# Binding an exonuclease domain from Thiohalobacter

The target is an exonuclease domain-containing protein from Thiohalobacter. Its site is formed mostly by helices and loops that mix hydrophobic, aromatic and acidic side chains.

Target sequence: MDLPRFLDIEASSLGRDSYPIEIAWSTPDGEIESYLINPYQIPDWTDWDPAAEAIHGLSRRYLRDHGEDPKLVAGRIQAALAGQPVYSDAPEYDQGWLETLFRDALGVACPVRLYHIMELWFPEYHPVPEDEPVPPLTPREARLNELYSAAWDDIEGQPHRAGTDVQHRLAWYRRAQAEFGDIR

Starting 89-residue minibinder: SKFEKDTREFLLKVRRALRNIIKKIEEEDLDDDEFKEEYGRAIRFFKIYMKRLKFGELKYSNSEELKELAEDIEEEIDEYEEELDERFR

Folding the sequences together gives this model.
Amino acid sequence: MDLPRFLDIEASSLGRDSYPIEIAWSTPDGEIESYLINPYQIPDWTDWDPAAEAIHGLSRRYLRDHGEDPKLVAGRIQAALAGQPVYSDAPEYDQGWLETLFRDALGVACPVRLYHIMELWFPEYHPVPEDEPVPPLTPREARLNELYSAAWDDIEGQPHRAGTDVQHRLAWYRRAQAEFGDIR
Amino acid sequence: SKFEKDTREFLLKVRRALRNIIKKIEEEDLDDDEFKEEYGRAIRFFKIYMKRLKFGELKYSNSEELKELAEDIEEEIDEYEEELDERFR
């Protein structure tokens, strides 16, 4: 039984000039690939927000010393994820960061299309815009949200790091699949 | 619960980061353009970051304590934004 491919990204900032600094994804057999990215390999990757650093804990110098070449990371993503459905809890941010990686590291369009994790269960899912009323959750949506919260109990590691967050999405999926079965 | 304890500690970390960064900007010898840019950038970051947390961990919590803490952080960001506006009115 193949598991969904989940992906998560940490970035240098949340602004328009931000770039990815950590990327993780899962494979259909539940393994996790995770890479730090060395921004010094791309001269234009200079945007740095101290507020973001205070949260994710990765200094730009640490990424220089321990991060992988962006070209190599992009190549791994292309090999593993191109042409496959890939799921993110924030595709509105992660898609842009993938596009930045492929454009700036390889000079090509991003070969990966991200879907929201709720689209696994609701193909017409769209996040409610922040300035609009949130409709009442259906019982199934409410239960999926409860399982999302509970799945953190299955995880070791620091939340808000890309690899840990991908582990959490797999744990969430497993709990939901056990309760709802194969849905589609 | 572990989720609630970890999330509370994380929100407290976010609030400390906000306060420390604002304080650092206020204590640096920055000219007006540098100050406006750095202070405004910090405000924009934390506004966006708190909105993203609403999509994640806070969306799924029934904790009144966590909800109140998040609202306090957002109010504090608004107060800093008011201070910036007053400084450069």
């Amino acid at each position: 039984m193949d598991l969904p491919r989940f992906l998560d990204i940490e970035a240098s900032s949340l602004g328009r000039d931000s770039y990815p600094i950590e990327i993780a994804w899962s494979t259909p057999d539940g393994e996790i690939e995770s890479y730090l990215i060395n921004p010094y390999q791309i001269p234009d990757w200079t945007d740095w927000d101290p507020a973001a650093e205070a949260i994710h804990g990765l200094s730009r110098r640490y990424l220089r010393d321990h991060g992988e070449d962006p070209k190599l990371v992009a190549g791994r993503i292309q090999a593993a994820l191109a042409g496959q459905p890939v799921y993110s809890d924030a595709p509105e941010y992660d898609q842009g960061w993938l596009e930045t990686l492929f454009r700036d590291a390889l000079g090509v369009a991003c070969p990966v299309r991200l879907y929201h994790i709720m689209e696994l269960w609701f193909p017409e899912y769209h996040p409610v815009p922040e300035d609009e009323p949130v409709p009442p959750l259906t019982p199934r949506e409410a239960r999926l949200n409860e399982l999302y919260s509970a799945a953190w109990d299955d995880i070791e590691g620091q939340p808000h790091r890309a690899g840990t967050d991908v582990q959490h999405r797999l744990a969430w999926y497993r709990r939901a699949q056990a309760e709802f079965g194969d849905i589609r | 619960s572990k989720f609630e304890k970890d999330t509370r500690e994380f929100l407290l970390k976010v609030r400390r980061a906000l306060r420390n960064i604002i304080k650092k900007i206020e204590e640096e010898d920055l000219d007006d353009d540098e100050f406006k840019e750095e202070y405004g950038r910090a405000i924009r970051f934390f506004k966006i970051y708190m909105k993203r947390l609403k999509f994640g961990e806070l969306k799924y919590s029934n904790s009144e304590e966590l909800k109140e803490l998040a609202e306090d952080i957002e109010e504090e960001i608004d107060e800093y934004e008011e201070e910036l506006d007053e400084r450069f009115r």

The binder initially presents two helices to this site. Its F10, V14, F45 and Y49 gather around target I55, its R41 pairs with target D47 and D49, and its F3 rests on target W152. All structures and outcomes here come from computational prediction, with no assay behind them.

Each candidate edits the baseline, the best design so far. Residues are the binder's unless labelled as the target's.

1. Bearing R41→Y + L53→I + F55→Y, the binder is predicted to bind much less strongly. On the second helix, Y41 still touches target D49 but cannot form arginine's salt bridges to target D47 and D49, a plausible cost. Y55 gains a hydrogen bond to the backbone of target E130, while position 53 stays out of steady contact.

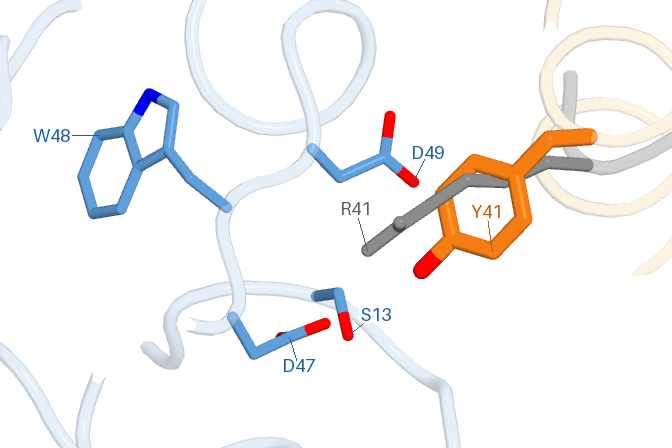
R41→Y near target D47, W48 and D49, with the old side chain gray, the new one orange and target residues blue. Here and below, any dashes link polar atoms that lie close in one sampled model; the text follows the consensus of the predictions, so the two can differ.

2. The expectation is that V14→G + F55→L + E57→K greatly weakens binding. Glycine, which has no side chain and tends to destabilize helices, nearly abandons target I55; F10 loses that contact too. K57 trades a hydrogen bond to target H160 for packing against target W152, and L55 finds no steady partner.

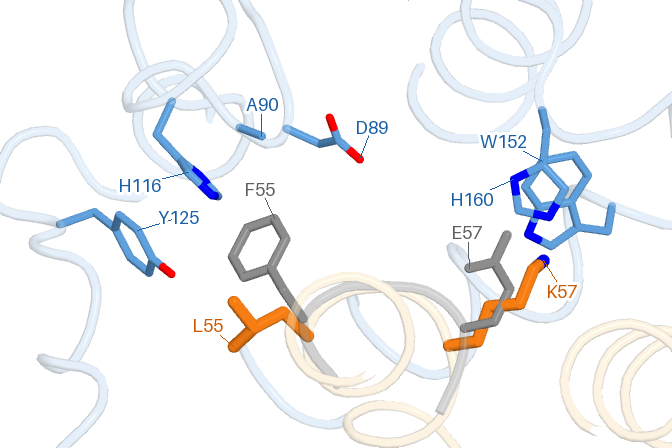
E57→K and F55→L with target Y125, W152 and H160.

3. For F45→Y + Y49→L + F55→Y, the computed binding verdict is favorable. Y45 keeps the ring against target L14, A51, A52 and I55, the smaller L49 retains target I55, and Y55 hydrogen-bonds to the backbone of target E130. Packing extends to target P50 and P159, perhaps offsetting the disappearance of R41's salt bridges. All three edits enter the baseline.

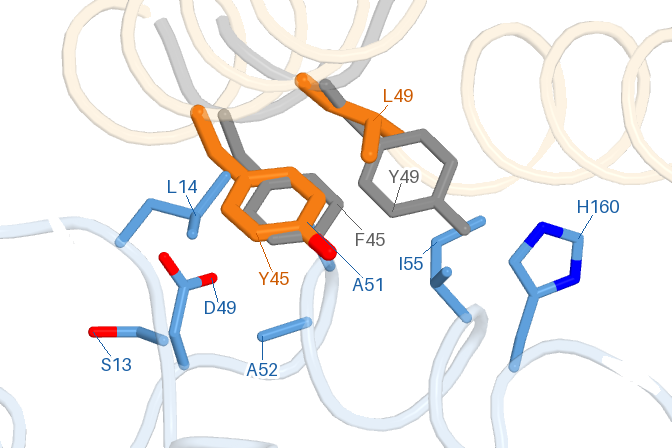
F45→Y and Y49→L with target L14, A51, A52 and I55.

4. The binder with F3→Y + F10→L + R41→T + E57→H is predicted to underperform the baseline by far. No reliable binding arrangement emerges. The edits disturb several supports at once, including F10's ring against target I55 and H160 and E57's hydrogen bond to that histidine, so blame cannot be assigned.

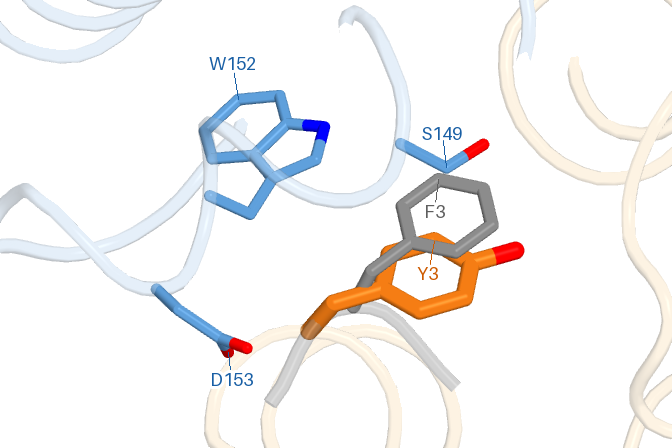
F3→Y beside target S149, W152 and D153.

5. What F3→L + D6→L + I48→L + Y55→R does to predicted binding is improve it. On the first helix, L3 preserves contact with target S149 and W152, while L6 adds target W152 to its contact with target P159. Leucine plausibly suits these rings better than charged aspartate. Nearby, K2 gains hydrogen bonds to the backbone of target W152 and I155. L48 keeps target L14, and R55 lies against target E130 without tyrosine's hydrogen bond. All four edits carry forward.

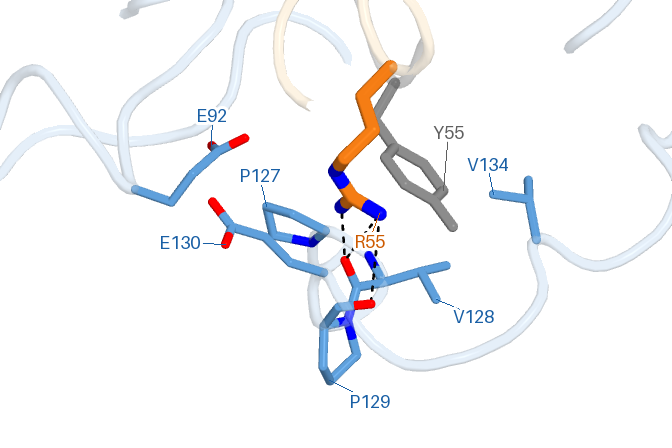
Y55→R near target E92, P129 and E130.

6. Calculations indicate that L3→P + F10→A + R41→Y strongly disfavors complex formation. The binder cannot be placed with confidence. Proline may distort the first helix, alanine removes the ring covering target I55, and tyrosine cannot supply the salt bridge to target D47 that R41 has regained in this baseline.

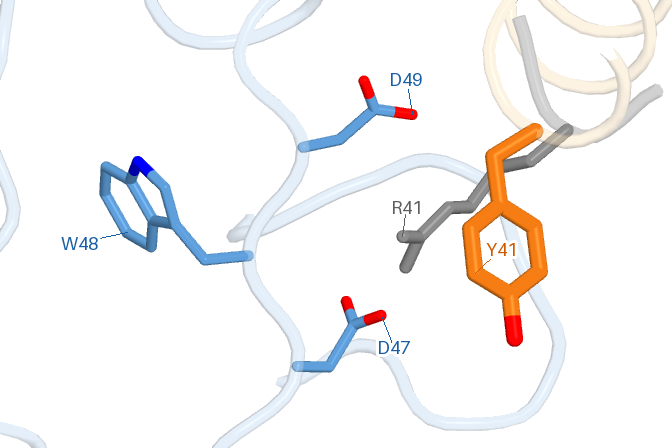
R41→Y beside target D47, W48 and D49.

7. With R41→E + R52→F + K59→E, modelled binding is much weaker. E41 brings negative charge toward target D47 and D49 and loses nearly all contact, consistent with repulsion. F52 keeps target Y93 but gives up target W97. Position 59 remains peripheral, and a new salt bridge from R55 to target E92 does not compensate.

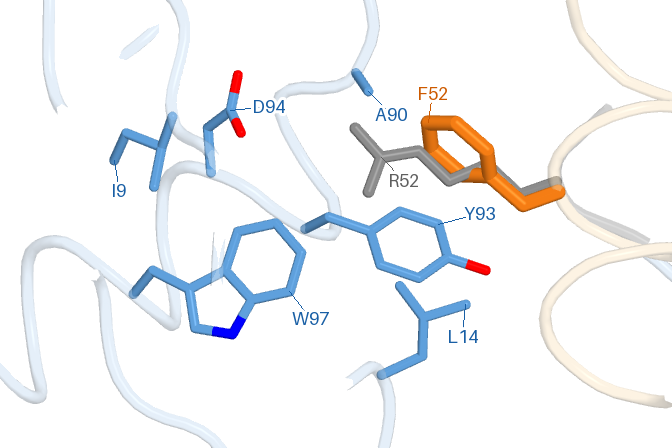
R52→F with target Y93, D94 and W97.

8. The prediction is that K2→E + F10→I + V14→I + L48→F sharply weakens binding. The resulting placement is too uncertain to interpret. Glutamate cannot donate lysine's side-chain hydrogen bonds to the target backbone, and the other edits reshape the surface meeting target I55 and L14. Staying hydrophobic may not be enough there.

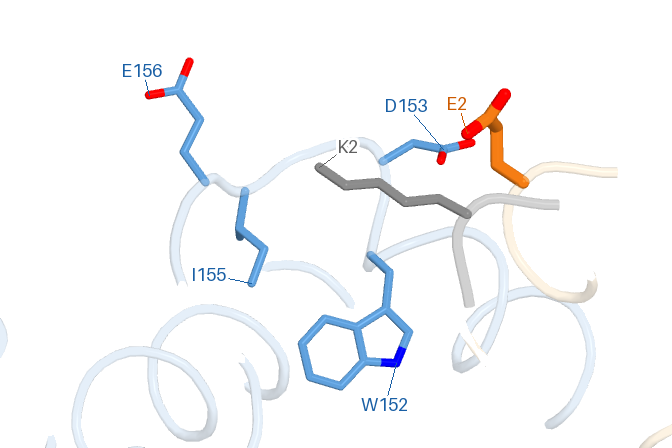
K2→E near target W152, D153 and I155.

9. For A17→E + R41→K + F46→L + L48→E, the modelled verdict is strongly unfavorable. K41 reproduces arginine's contacts, so suspicion falls elsewhere. L46 loses target A51 and only grazes target I55, from which V14 also withdraws. E17 and E48 put charges against nonpolar target A51 and L14, respectively, which may cost more than E48's new hydrogen bond to target Y93 repays.

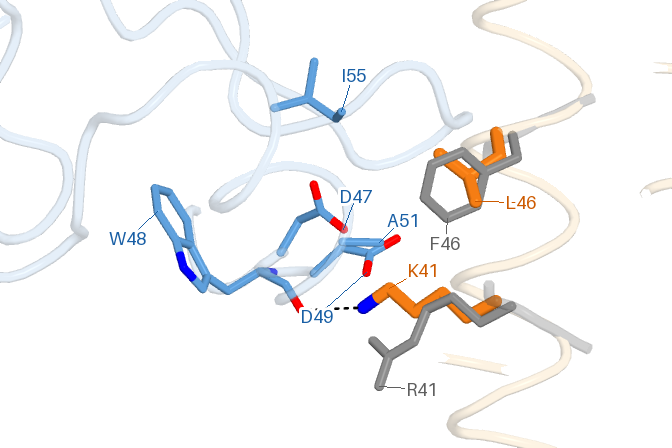
R41→K and F46→L with target D47, D49, A51 and I55.

10. The binder with L48→F + R52→A + E57→D falls far below the baseline in predicted binding. Alanine cannot reach target Y93 and W97, whose rings arginine's long side chain covers. The shorter D57 loses the hydrogen bond to target H160. F48 still meets target L14, but neighboring L49 loses the contact it has there in the baseline.

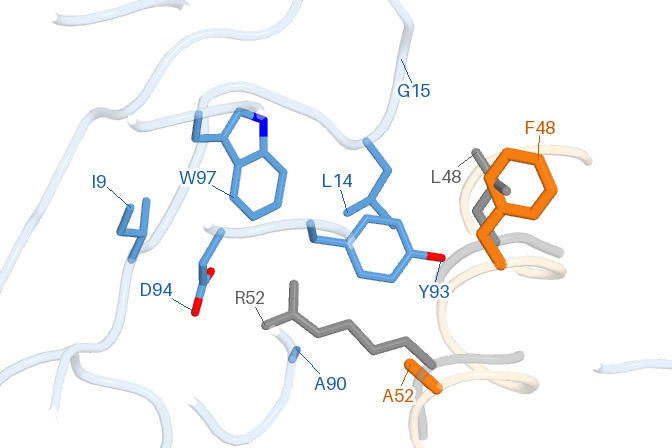
R52→A and L48→F with target L14, Y93 and W97.

11. The computed effect of K2→W + Y45→F + Y60→V is a large reduction in binding. W2 loses lysine's backbone hydrogen bonds, and V60 keeps target N145 but loses target Y148. The binder shifts, separating L3 from target W152, L6 from target P159 and V14 from target I55. F45 retains tyrosine's partners, suggesting that the trouble lies with the other edits.

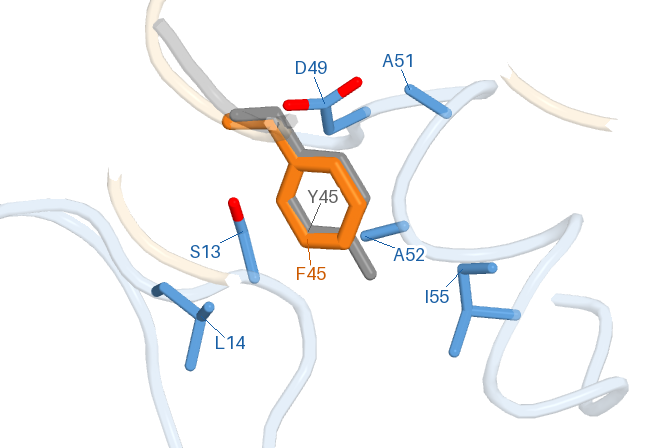
Y45→F among target L14, A51, A52 and I55.

12. Modelling indicates that L3→F + R41→E + Y45→F + L48→I disfavors complex formation. The reversions at 3, 45 and 48 keep their packing partners, but E41 makes no steady contact with the target's acidic patch. Charge reversal is a likely contributor, though K2 also stops packing against target W152.

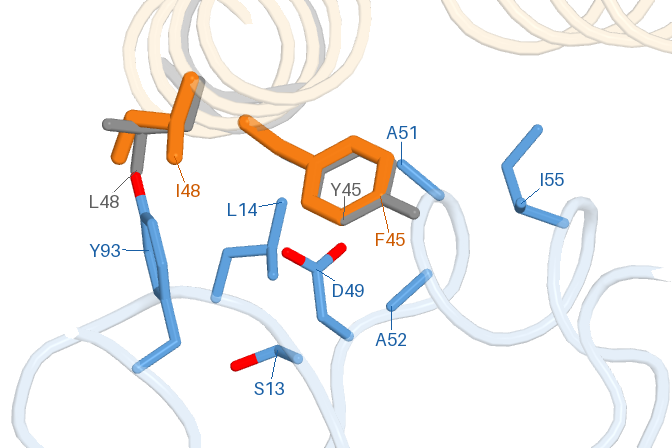
Y45→F and L48→I with target L14, I55 and Y93.

13. Carrying F10→L + F46→Q + R55→T + Y60→I, the binder is expected to bind far less strongly. No dependable complex is obtained. Three aromatic rings disappear together, two of them from around target I55, and threonine shortens the side chain facing target E130. Their separate effects remain unknown.

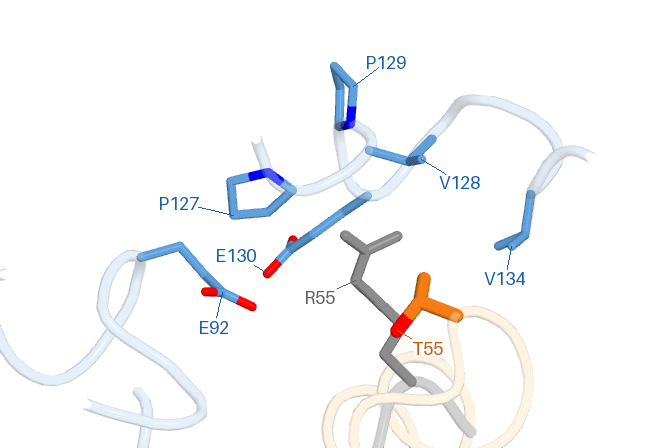
R55→T near target E92 and E130, with the candidate laid onto the baseline's pose.

14. The expectation is that L3→A + F46→H + E57→D weakens binding. A3 still touches target S149 and W152, and this time D57 keeps the hydrogen bond to target H160. The more polar H46 leaves target I55 and only brushes target A51. That lost packing may outweigh the polar contacts gained by R55, K59 and Y60.

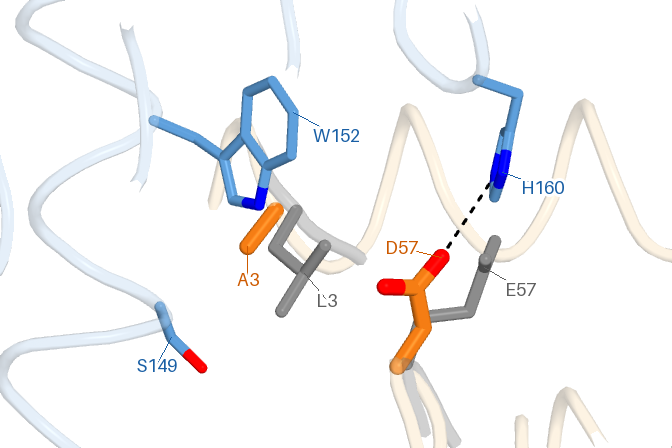
L3→A and E57→D with target S149, W152 and H160.

15. For I21→H + R41→K + F46→D + L48→F, the predicted verdict is heavily unfavorable. The model finds no trustworthy placement. Histidine and aspartate replace hydrophobic side chains that cover target P50, A51 and I55, plausibly spoiling that patch. Lysine at least preserves the charge at 41.

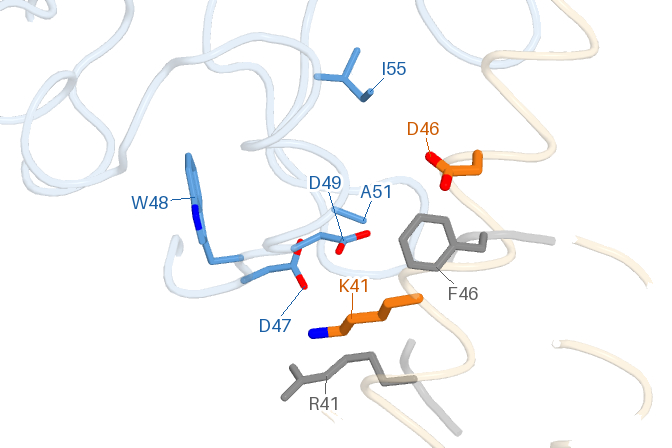
R41→K and F46→D with target D47, D49, A51 and I55.

16. The binder with S1→D + F10→Y + Y45→V + L48→A is computed to trail the baseline badly. Its position on the target is unresolved. V45 and A48 remove bulk facing target L14, while Y10 adds a hydroxyl near target I55 and H160. Any of these could matter, whereas S1 has little contact to lose.

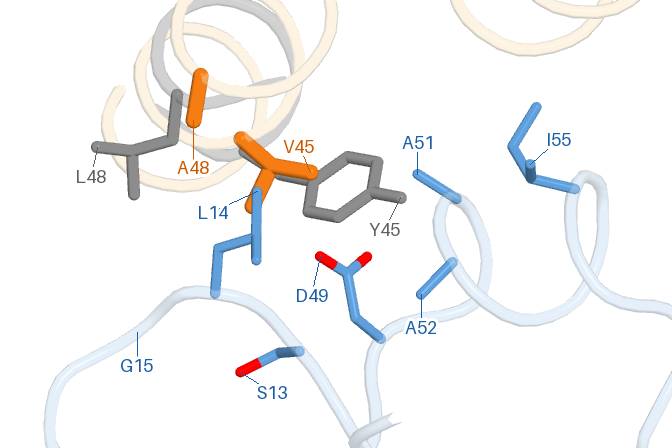
Y45→V and L48→A with target L14, A51, A52 and I55.

The best design is candidate 5, which differs from the start by F3→L + D6→L + F45→Y + I48→L + Y49→L + F55→R. Its interface is confidently modelled, and its predicted binding is far better than the starting design's.

Final sequence: SKLEKLTREFLLKVRRALRNIIKKIEEEDLDDDEFKEEYGRAIRYFKLLMKRLKRGELKYSNSEELKELAEDIEEEIDEYEEELDERFR

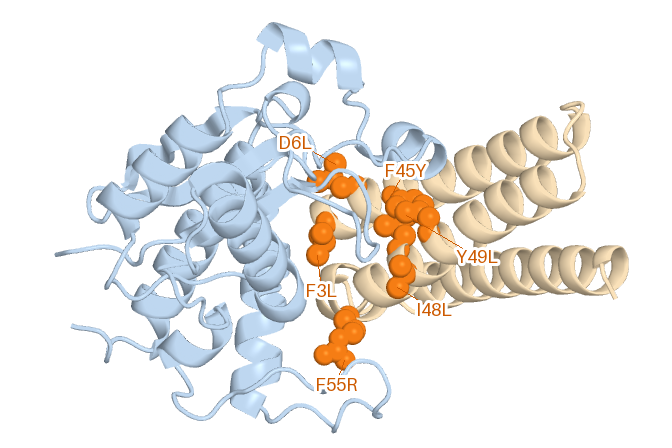
The final complex, with the target pale blue, the binder pale orange and side chains that differ from the start as orange spheres.

Because edits always come in groups, preferences at single positions are inferences. The predictions favor a hydrophobic center covering target L14, P50, A51 and I55, supplied by F10, V14, I21, Y45, F46, L48 and L49. Rings appear valuable at 10, 45 and 46, and every candidate that replaces F10 lacks a reliable placement.

Around this center, the predictions favor leucines at 3 and 6 against target W152, with K2 bonding to the nearby target backbone. They also favor a positive side chain at 41 facing target D47 and D49, R52 across target Y93 and W97, R55 against target E130, E57 reaching target H160, and Y60 against target N145 and Y148. They argue against negative charge at 41, polar replacements in the hydrophobic center, and trimming side chains at 14 or 52.